Researcher: The target is a glutathione peroxidase from Alphaproteobacteria: MAAERVHGLEFPGIDGEALDLDRFEGQPLLLANTASRCGFTQQYAALQDLWQRYRDQGLVVIGMPSGDFNQELADAEAIRSFCEVNFGIDFPMTDKLATRGPDRHPFFAAVEAQLGAAALPRWNFHKYLVDRDGNLVAAWPSQVRPDSAEIRRAIQSVL

The starting design is an 87-residue minibinder: SEEERERKIRKYIKKSEKIIRKFFRKKGKSEERIEKMVEVQRKFYLEGKYWLIRDALESSLEDTSYSEERREYYRKMLEIVKEIEAQ

Computed backbone of the complex, before any changes:
């Protein structure tokens, strides 16, 4: 039985429009549950570096802000605006998502079904790799930097 | 005086807003988006969250992969937060 394709999931966008991942059909995705002010601020810069490095080869980096961990900002608009002004972030971001509980976004149900409960976010900056067919192929916890050799090799394997 | 200190801080905040508008207009951001960005940054300054802004800008300047134009933007923004902190 085929698992739910990530590109077919609907995400709220922070620009007032849905962030429809169908527009990225056939492209690999690197998604991260993000925050603007946690101990991982350098991970925003690393995500932006991956975006700049691989965007011309089809990779799409997507930030999924959440209020579930270590929250300094009230909403996704404040998170995105702070990041854009002060960190130089220009990769796409969703509106704020719940990562757990009955209202969690379906993406996290897909993570659990395809990669297991250990892959669910336990803190900010969990990363998830989706191949060109929309399958979740890898996940990394917060302490693995986006620009690590491990993540770069995984990205290259799905380009 | 306290009123003069606050006036200087608000003058610096307005300078930061001009820097933001100039940079992001050149990047092609809509006026509507830019004004939301300015509003959020102003709120951070008015709430006294200077260390958050400085930490983010310093982290961005440690990344040598950015263009000189973008690095200069961060330097100008960092100068402003330091001036505000010095008041």
């Amino acid at each position: 039985m085929a698992a739910e394709r990530v590109h077919g999931l609907e995400f709220p966008g922070i620009d007032g429009e849905a962030l429809d991942l169908d527009r990225f059909e056939g492209q690999p995705l690197l998604l991260a549950n993000t925050a603007s002010r946690c101990g991982f601020t350098q991970q925003y810069a690393a995500l932006q570096d991956l975006w700049q490095r691989y965007r011309d080869q089809g990779l799409v980096v997507i930030g999924m802000p959440s209020g579930d961990f270590n929250q300094e900002l009230a909403d996704a608009e404040a998170i995105r605006s702070f990041c854009e002004v002060n960190f130089g972030i220009d990769f796409p971001m969703t509106d704020k998502l719940a990562t757990r509980g009955p209202d969690r976004h379906p993406f996290f149900a897909a993570v659990e079904a395809q990669l297991g409960a250990a892959a669910l976010p336990r803190w900010n900056f969990h990363k998830y790799l989706v191949d060109r067919d929309g399958n979740l192929v890898a996940a990394w916890p917060s302490q693995v930097r986006p620009d690590s050799a491990e993540i770069r090799r995984a990205i290259q394997s799905v380009l | 005086s306290e009123e003069e200190r606050e006036r200087k801080i608000r003058k610096y905040i307005k300078k930061s807003e001009k820097i933001i508008r100039k940079f992001f207009r050149k990047k092609g951001k809509s006026e509507e988006r830019i004004e939301k960005m300015v509003e959020v940054q102003r709120k951070f300054y008015l709430e006294g969250k200077y260390w958050l802004i400085r930490d983010a800008l310093e982290s961005s300047l440690e990344d040598t992969s950015y263009s000189e134009e973008r690095r200069e933007y961060y330097r100008k923004m960092l100068e402003i937060v330091k001036e505000i902190e010095a008041q």

Where do they meet?

Modeller: Mainly along the target helix from Glu77 to Phe87, which offers hydrophobic Phe82, Val85 and Phe87 beside polar Asn86 and acidic Glu77 and Glu84. A second target helix, including Ala45, Asp49 and Gln52, lies by a binder loop. All structures and outcomes here are computed predictions, not measurements.

Researcher: Binder Ser65, in that loop, grazes target Asp49 and Gln52. Before I order S65T, does it hurt binding?

Modeller: No, it is predicted to be essentially neutral. Threonine makes no lasting contact, but there seems little to lose here. The starting design remains the running best.

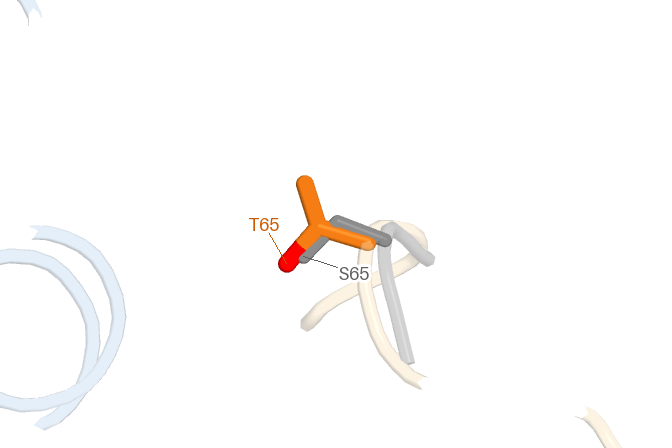
S65T, with the old binder laid onto the new pose, shows the old side chain in gray and the new in orange; target residues, blue in close-ups, are too distant to appear. Throughout, dashed lines are the polar contacts of just the one model drawn; the text counts only contacts that most of the models share.

Researcher: Would you expect S65N, at the same lightly touching serine, to help engagement?

Modeller: No, modelled engagement seems unaffected. Asparagine hydrogen-bonds to target Asp49, perhaps merely replacing a bond to water, and is not kept.

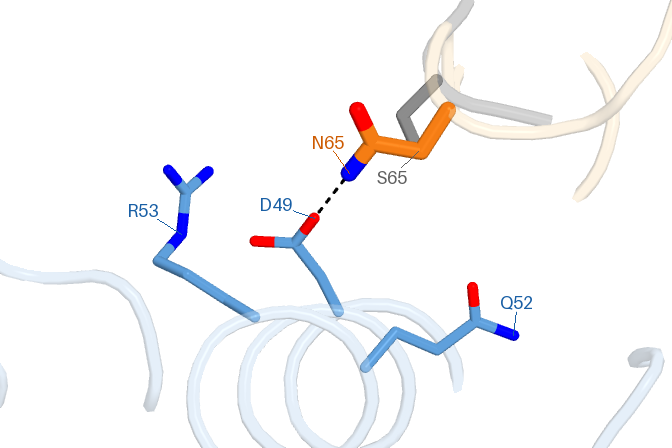
S65N is shown with target Asp49, Gln52 and Arg53.

Researcher: In binder helix 2, Arg33 forms salt bridges with target Glu77 and Glu84, Lys36 touches target Glu77, and Phe44 meets target Leu73 and Phe82. Binder Ile53, in helix 3, brushes target Phe82 and Asn86. Do R33L, K36F, F44N and I53Q together reduce the hold?

Modeller: Yes, the predicted hold is greatly reduced. The variant cannot be placed reliably, so its contacts are unknown. Losing salt bridges while making hydrophobic positions polar may be responsible.

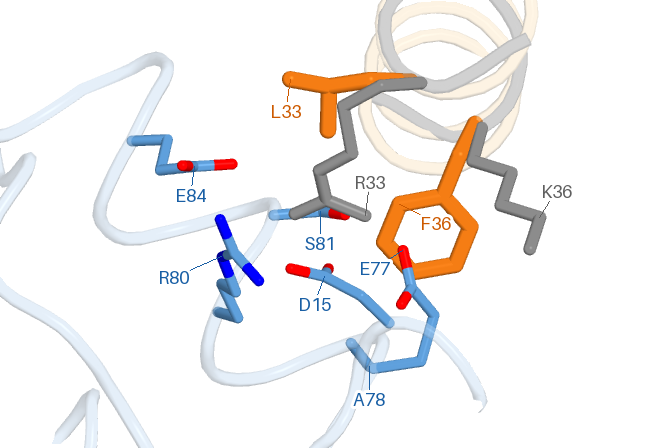
R33L and K36F, laid onto the earlier design's pose, are shown with target residues including Glu77, Arg80 and Glu84.

Researcher: Binder loop residue Asp63 only skims target Ala45. Does D63Q give better affinity than the running best?

Modeller: Yes, better predicted affinity, making this the running best. Glutamine rests against target Ala45, and removing a negative charge near target Asp49 may also help.

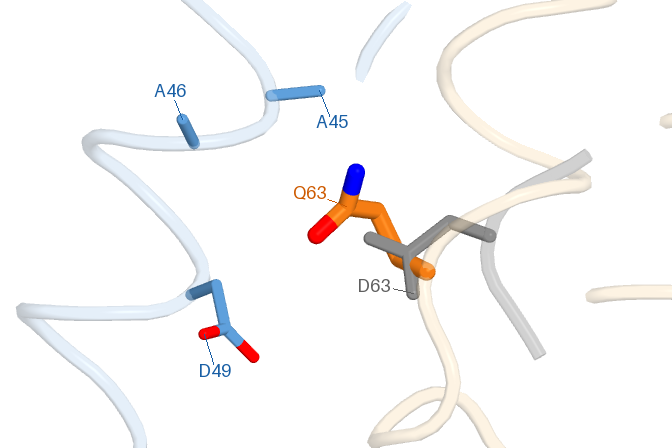
D63Q is shown with target Ala45, Ala46 and Asp49.

Researcher: Ala56, in binder helix 3, sits against target Phe82 and Phe87. Is the A56Y variant worse at binding?

Modeller: Yes, it is predicted to be worse, so alanine stays. Tyrosine additionally reaches target Cys38 and Thr41, while binder Asp55 loses its hydrogen bond to that threonine. The ring probably crowds a space suited to something small.

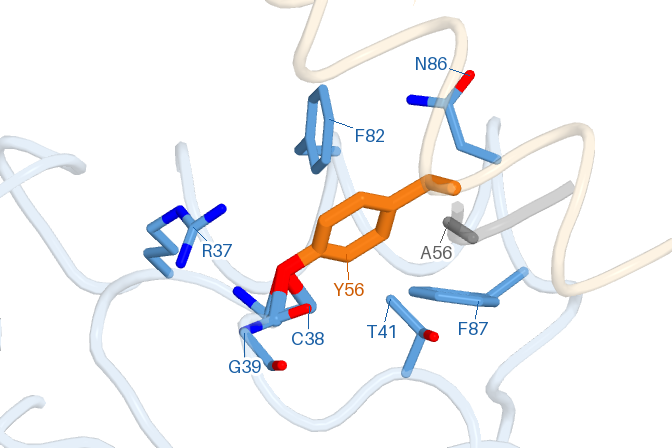
A56Y is shown with target residues including Cys38, Thr41, Phe82 and Phe87.

Researcher: Tyr74, in binder helix 4, hydrogen-bonds to the target backbone at Phe87 and Gly88. Does Y74P disrupt association when joined by R33N at the salt bridges and F44L beside target Leu73 and Phe82?

Modeller: No, computed association is about unchanged, and none is kept. Binder Asn33 and Pro74 make no stable contact, Leu44 retains target Phe82, and binder Ser60 and Tyr66 lose their bonds to the target backbone. The contacts do not explain this tolerance.

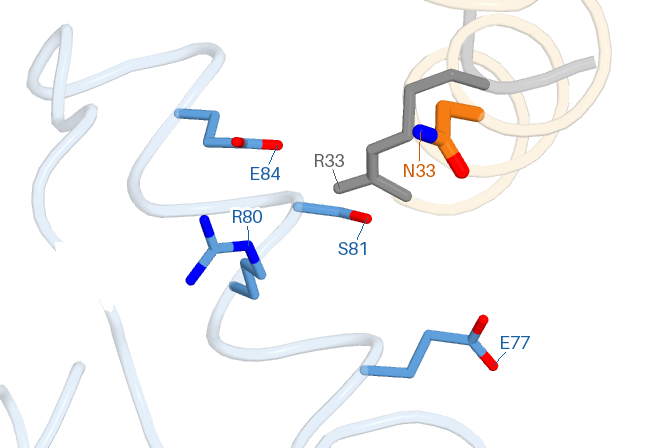
R33N is shown with target Glu77, Arg80, Ser81 and Glu84.

Researcher: Asp55, in binder helix 3, touches and hydrogen-bonds to target Thr41. Does D55N hurt binding?

Modeller: No, the prediction is neutral, and the running best stands. Asparagine preserves the bond, suggesting the charge is dispensable.

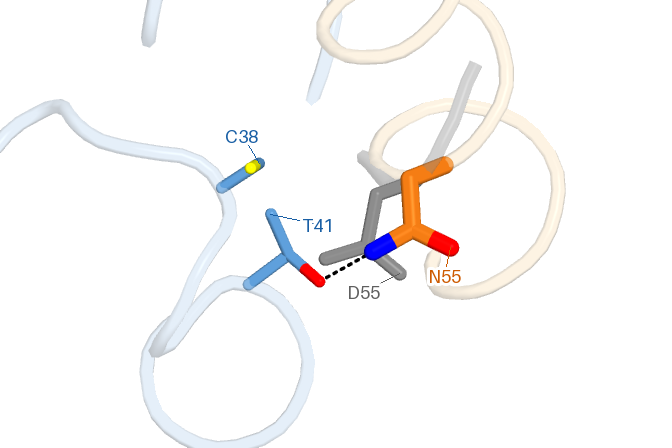
D55N is shown with target Cys38 and Thr41.

Researcher: Glu83, in binder helix 4, has no persistent target contact. Would you expect E83A to help?

Modeller: No, predicted engagement is unaffected, probably because alanine also stays clear of the target. Glutamate remains.

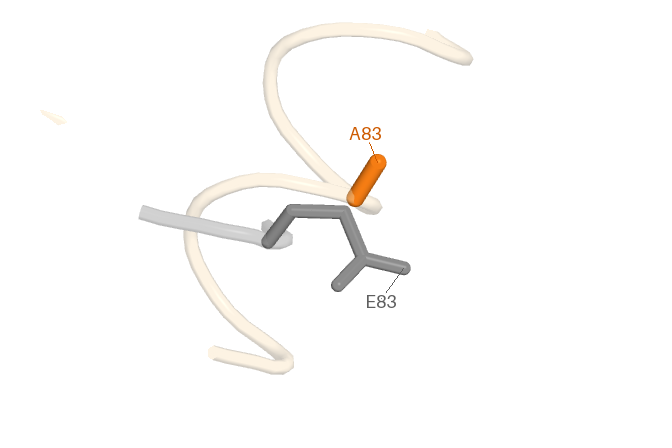
E83A is shown with no target residue near enough to draw.

Researcher: Binder Ser59, in helix 3, touches target Gln42. Binder Phe44 still meets target Leu73 and Phe82, and binder Tyr74 bonds to the target backbone. Do F44L, S59A and Y74F loosen the hold?

Modeller: No, the modelled hold becomes far firmer, and all three enter the running best. Binder Leu44, Ala59 and Phe74 lie against target Phe82, Gln42 and Phe87 respectively, and binder Ser65 gains a backbone hydrogen bond to target Gln52. Shedding two hydroxyls may make the surface easier to bury, though this round isolates no single substitution.

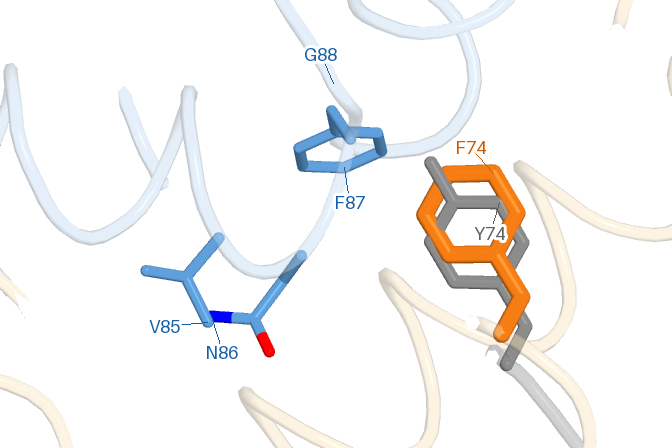
Y74F is shown with target Val85, Asn86, Phe87 and Gly88.

Researcher: In binder helix 2, Met37 covers target Glu84 and Val85, while Gln41 touches target Val85 and hydrogen-bonds to target Asn86. Binder Ser65 now bonds to target Asp49 and Gln52. Do M37H, Q41A and S65E improve affinity?

Modeller: No, predicted affinity is far poorer. Histidine bonds to target Ser81 and Glu84, but alanine loses the glutamine's contacts. Glutamate pairs with target Arg53 while approaching negatively charged target Asp49. The lost contacts and charge repulsion plausibly outweigh the gains.

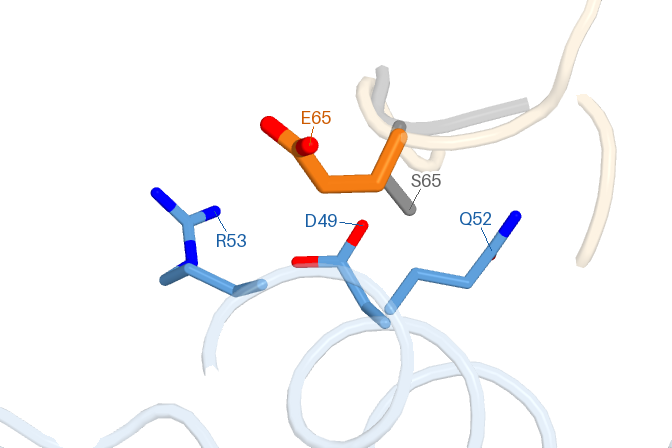
S65E is shown with target Asp49, Gln52 and Arg53.

Researcher: Binder Val40, in helix 2, nestles against target Glu77, Ala78 and Ser81. Binder Leu57, in helix 3, touches target Asn86, and binder Gln63 touches target Ala45. Is a variant with V40F, L57M and Q63L, plus R33G at the salt bridges, worse than the running best?

Modeller: Yes, far worse in the prediction. Phenylalanine reaches target Leu73 and Phe82, while binder Ala56 loses contact with the latter. Methionine and leucine retain the old partners, but glycine contacts nothing. Crowding by the ring, or glycine loosening the helix, could contribute.

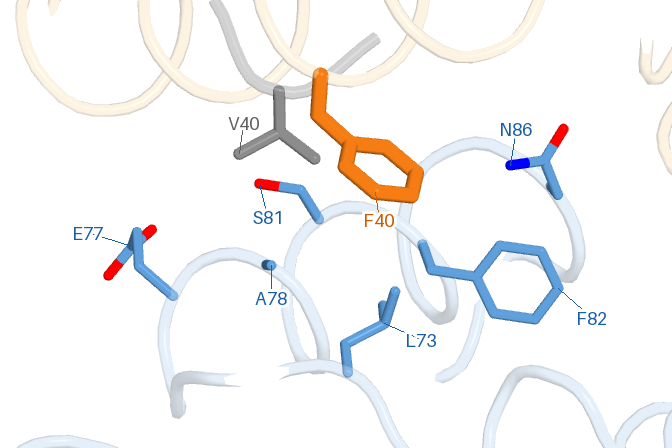
V40F is shown with target residues including Leu73, Ala78, Ser81 and Phe82.

Researcher: R33S, V40F, Q41S and L57T change that same arginine and valine, plus two binder contacts with target Asn86. Do they disrupt association?

Modeller: Yes, predicted association is severely disrupted. No dependable arrangement emerges, so poorer coverage of target Asn86 by shorter side chains is only a possible cause.

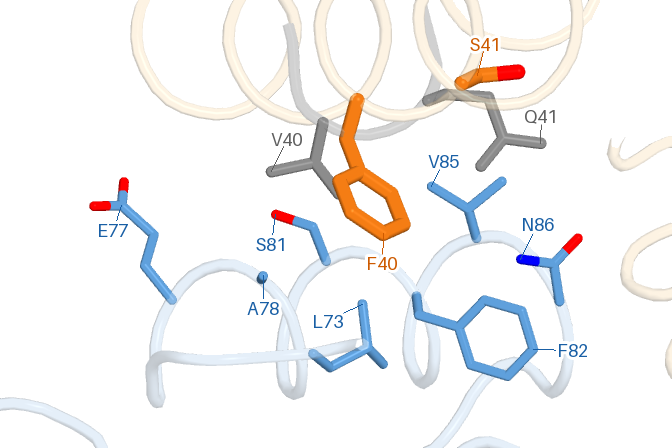
V40F and Q41S are shown with target residues including Ser81, Val85 and Asn86.

Researcher: Binder Met37 lies across target Glu84 and Val85. Before I order M37I, does it hurt binding?

Modeller: No, it is computed to be essentially neutral and is not adopted. Isoleucine keeps both contacts, suggesting either hydrophobic side chain serves.

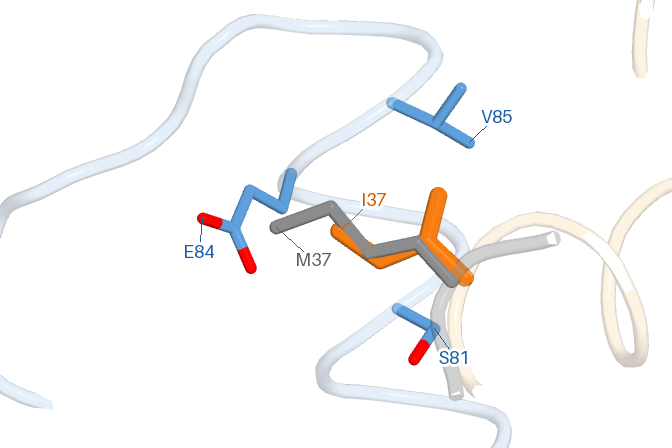
M37I is shown with target Ser81, Glu84 and Val85.

Researcher: Binder Ile20, in helix 1, touches target Val85, and binder Leu52, in helix 3, touches target Phe82. Binder Gln41 and Ser60 hydrogen-bond to target Asn86, the serine to its backbone. Would you expect I20M, Q41K, L52F and S60A to help?

Modeller: No, they are expected to hinder engagement greatly. The binder's placement is uncertain, but removing the hydroxyl and exchanging an amide for a charge may undo the bonding around target Asn86.

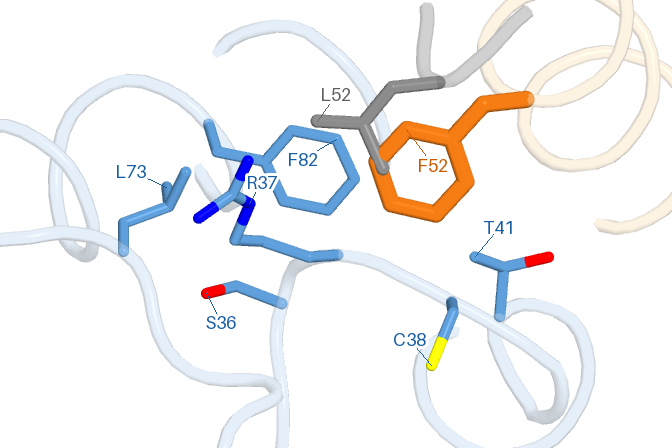
L52F is shown with target residues including Arg37, Leu73 and Phe82.

Researcher: Binder Asp55 now only brushes target Cys38 and Thr41. Does D55N reduce the hold in this setting?

Modeller: No, the predicted hold is unaffected, and the running best stands. Asparagine finds no regular partner, consistent with a peripheral position.

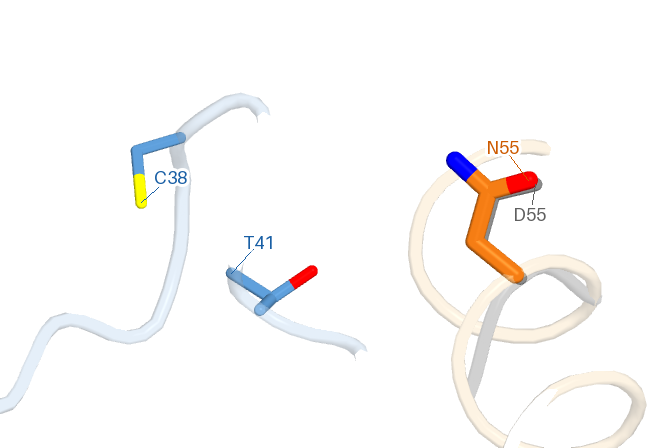
D55N is shown beside target Cys38 and Thr41.

Researcher: Binder loop residue Thr64 hydrogen-bonds to target Arg53. Binder Val40 still meets target Glu77, Ala78 and Ser81, and binder Gln41 and Ser60 bond to target Asn86. Do V40T, Q41N, S60I and T64Q give better affinity?

Modeller: No, much poorer computed affinity. Threonine retains only target Ser81, asparagine scarcely reaches target Val85 and Asn86, and binder Gln64 loses contact. Isoleucine trades the serine's bond for packing against target Ala45 and Phe87. The lost hydrogen bonds are a likely part of the cost.

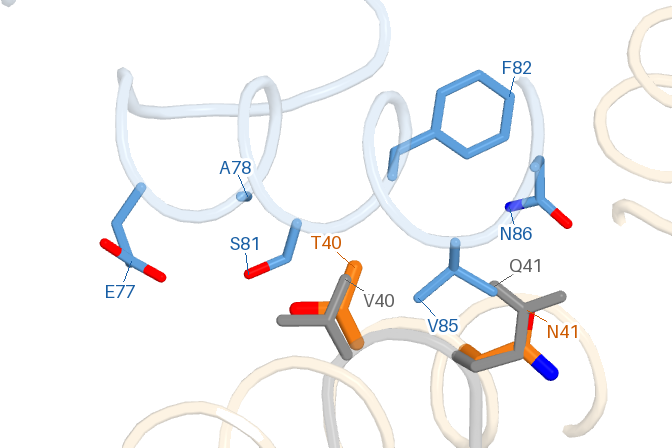
V40T and Q41N are shown with target residues including Ser81, Val85 and Asn86.

Researcher: Binder loop residue Lys49 grazes target Glu72. Binder Met37 still covers target Glu84 and Val85, binder Asp55 brushes target Cys38 and Thr41, and binder Ser65 bonds to target Asp49 and Gln52. Is a variant with M37I, K49L, D55N and S65T worse at binding?

Modeller: No, it is predicted to be better and becomes the running best. Binder Leu49 and Leu52 now lean on target Arg37. Isoleucine keeps target Val85, asparagine has no settled contact, and threonine bonds to both of the serine's partners. The other three substitutions are neutral singly, S65T on an earlier design, so removing lysine's charge near target Arg37 may matter. However, K49L never appears alone.

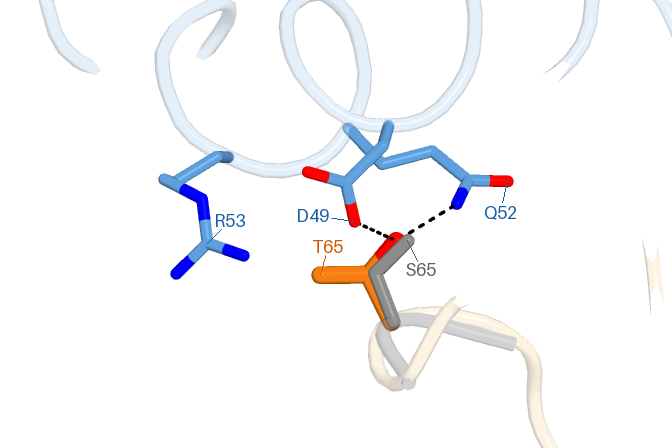
S65T is shown with target Asp49, Gln52 and Arg53.

Researcher: Which design is best overall?

Modeller: The one carrying M37I, F44L, K49L, D55N, S59A, D63Q, S65T and Y74F: SEEERERKIRKYIKKSEKIIRKFFRKKGKSEERIEKIVEVQRKLYLEGLYWLIRNALEASLEQTTYSEERREYFRKMLEIVKEIEAQ

Its predicted binding is far better than the starting design's, and its interface is modelled with confidence.

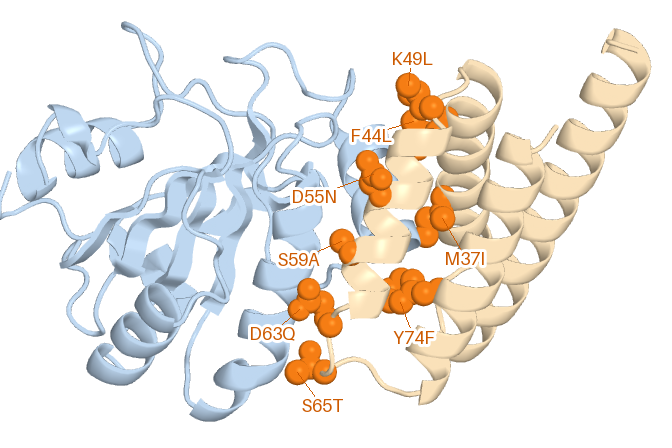
The final complex shows the target in pale blue and the binder in pale orange, with side chains that differ from the start as orange spheres.

Researcher: What does this target want from a binder?

Modeller: The predictions favor hydrophobic cover for its central helix: binder Ile20, Phe24 and Ile37 on target Val85, binder Leu44 and Leu52 on target Phe82, and binder Phe74 and a small Ala56 on target Phe87. They also favor keeping binder Val40 compact and nonpolar, and binder Gln41 and Ser60 hydrogen-bonded to target Asn86. Every variant changing any of those three fares far worse, though always with other substitutions present.

At the edges, they favor uncharged binder residues: glutamine at 63 by target Ala45, serine or threonine at 65 by target Asp49 and Gln52, and possibly leucine at 49 by target Arg37. Binder Lys29 and Arg33 complement the target's glutamates, although one combination tolerates losing the arginine. The predictions argue against a bulky ring at binder position 56 and, less certainly, against one at 40, a shortened side chain at 41, or negative charge facing target Asp49.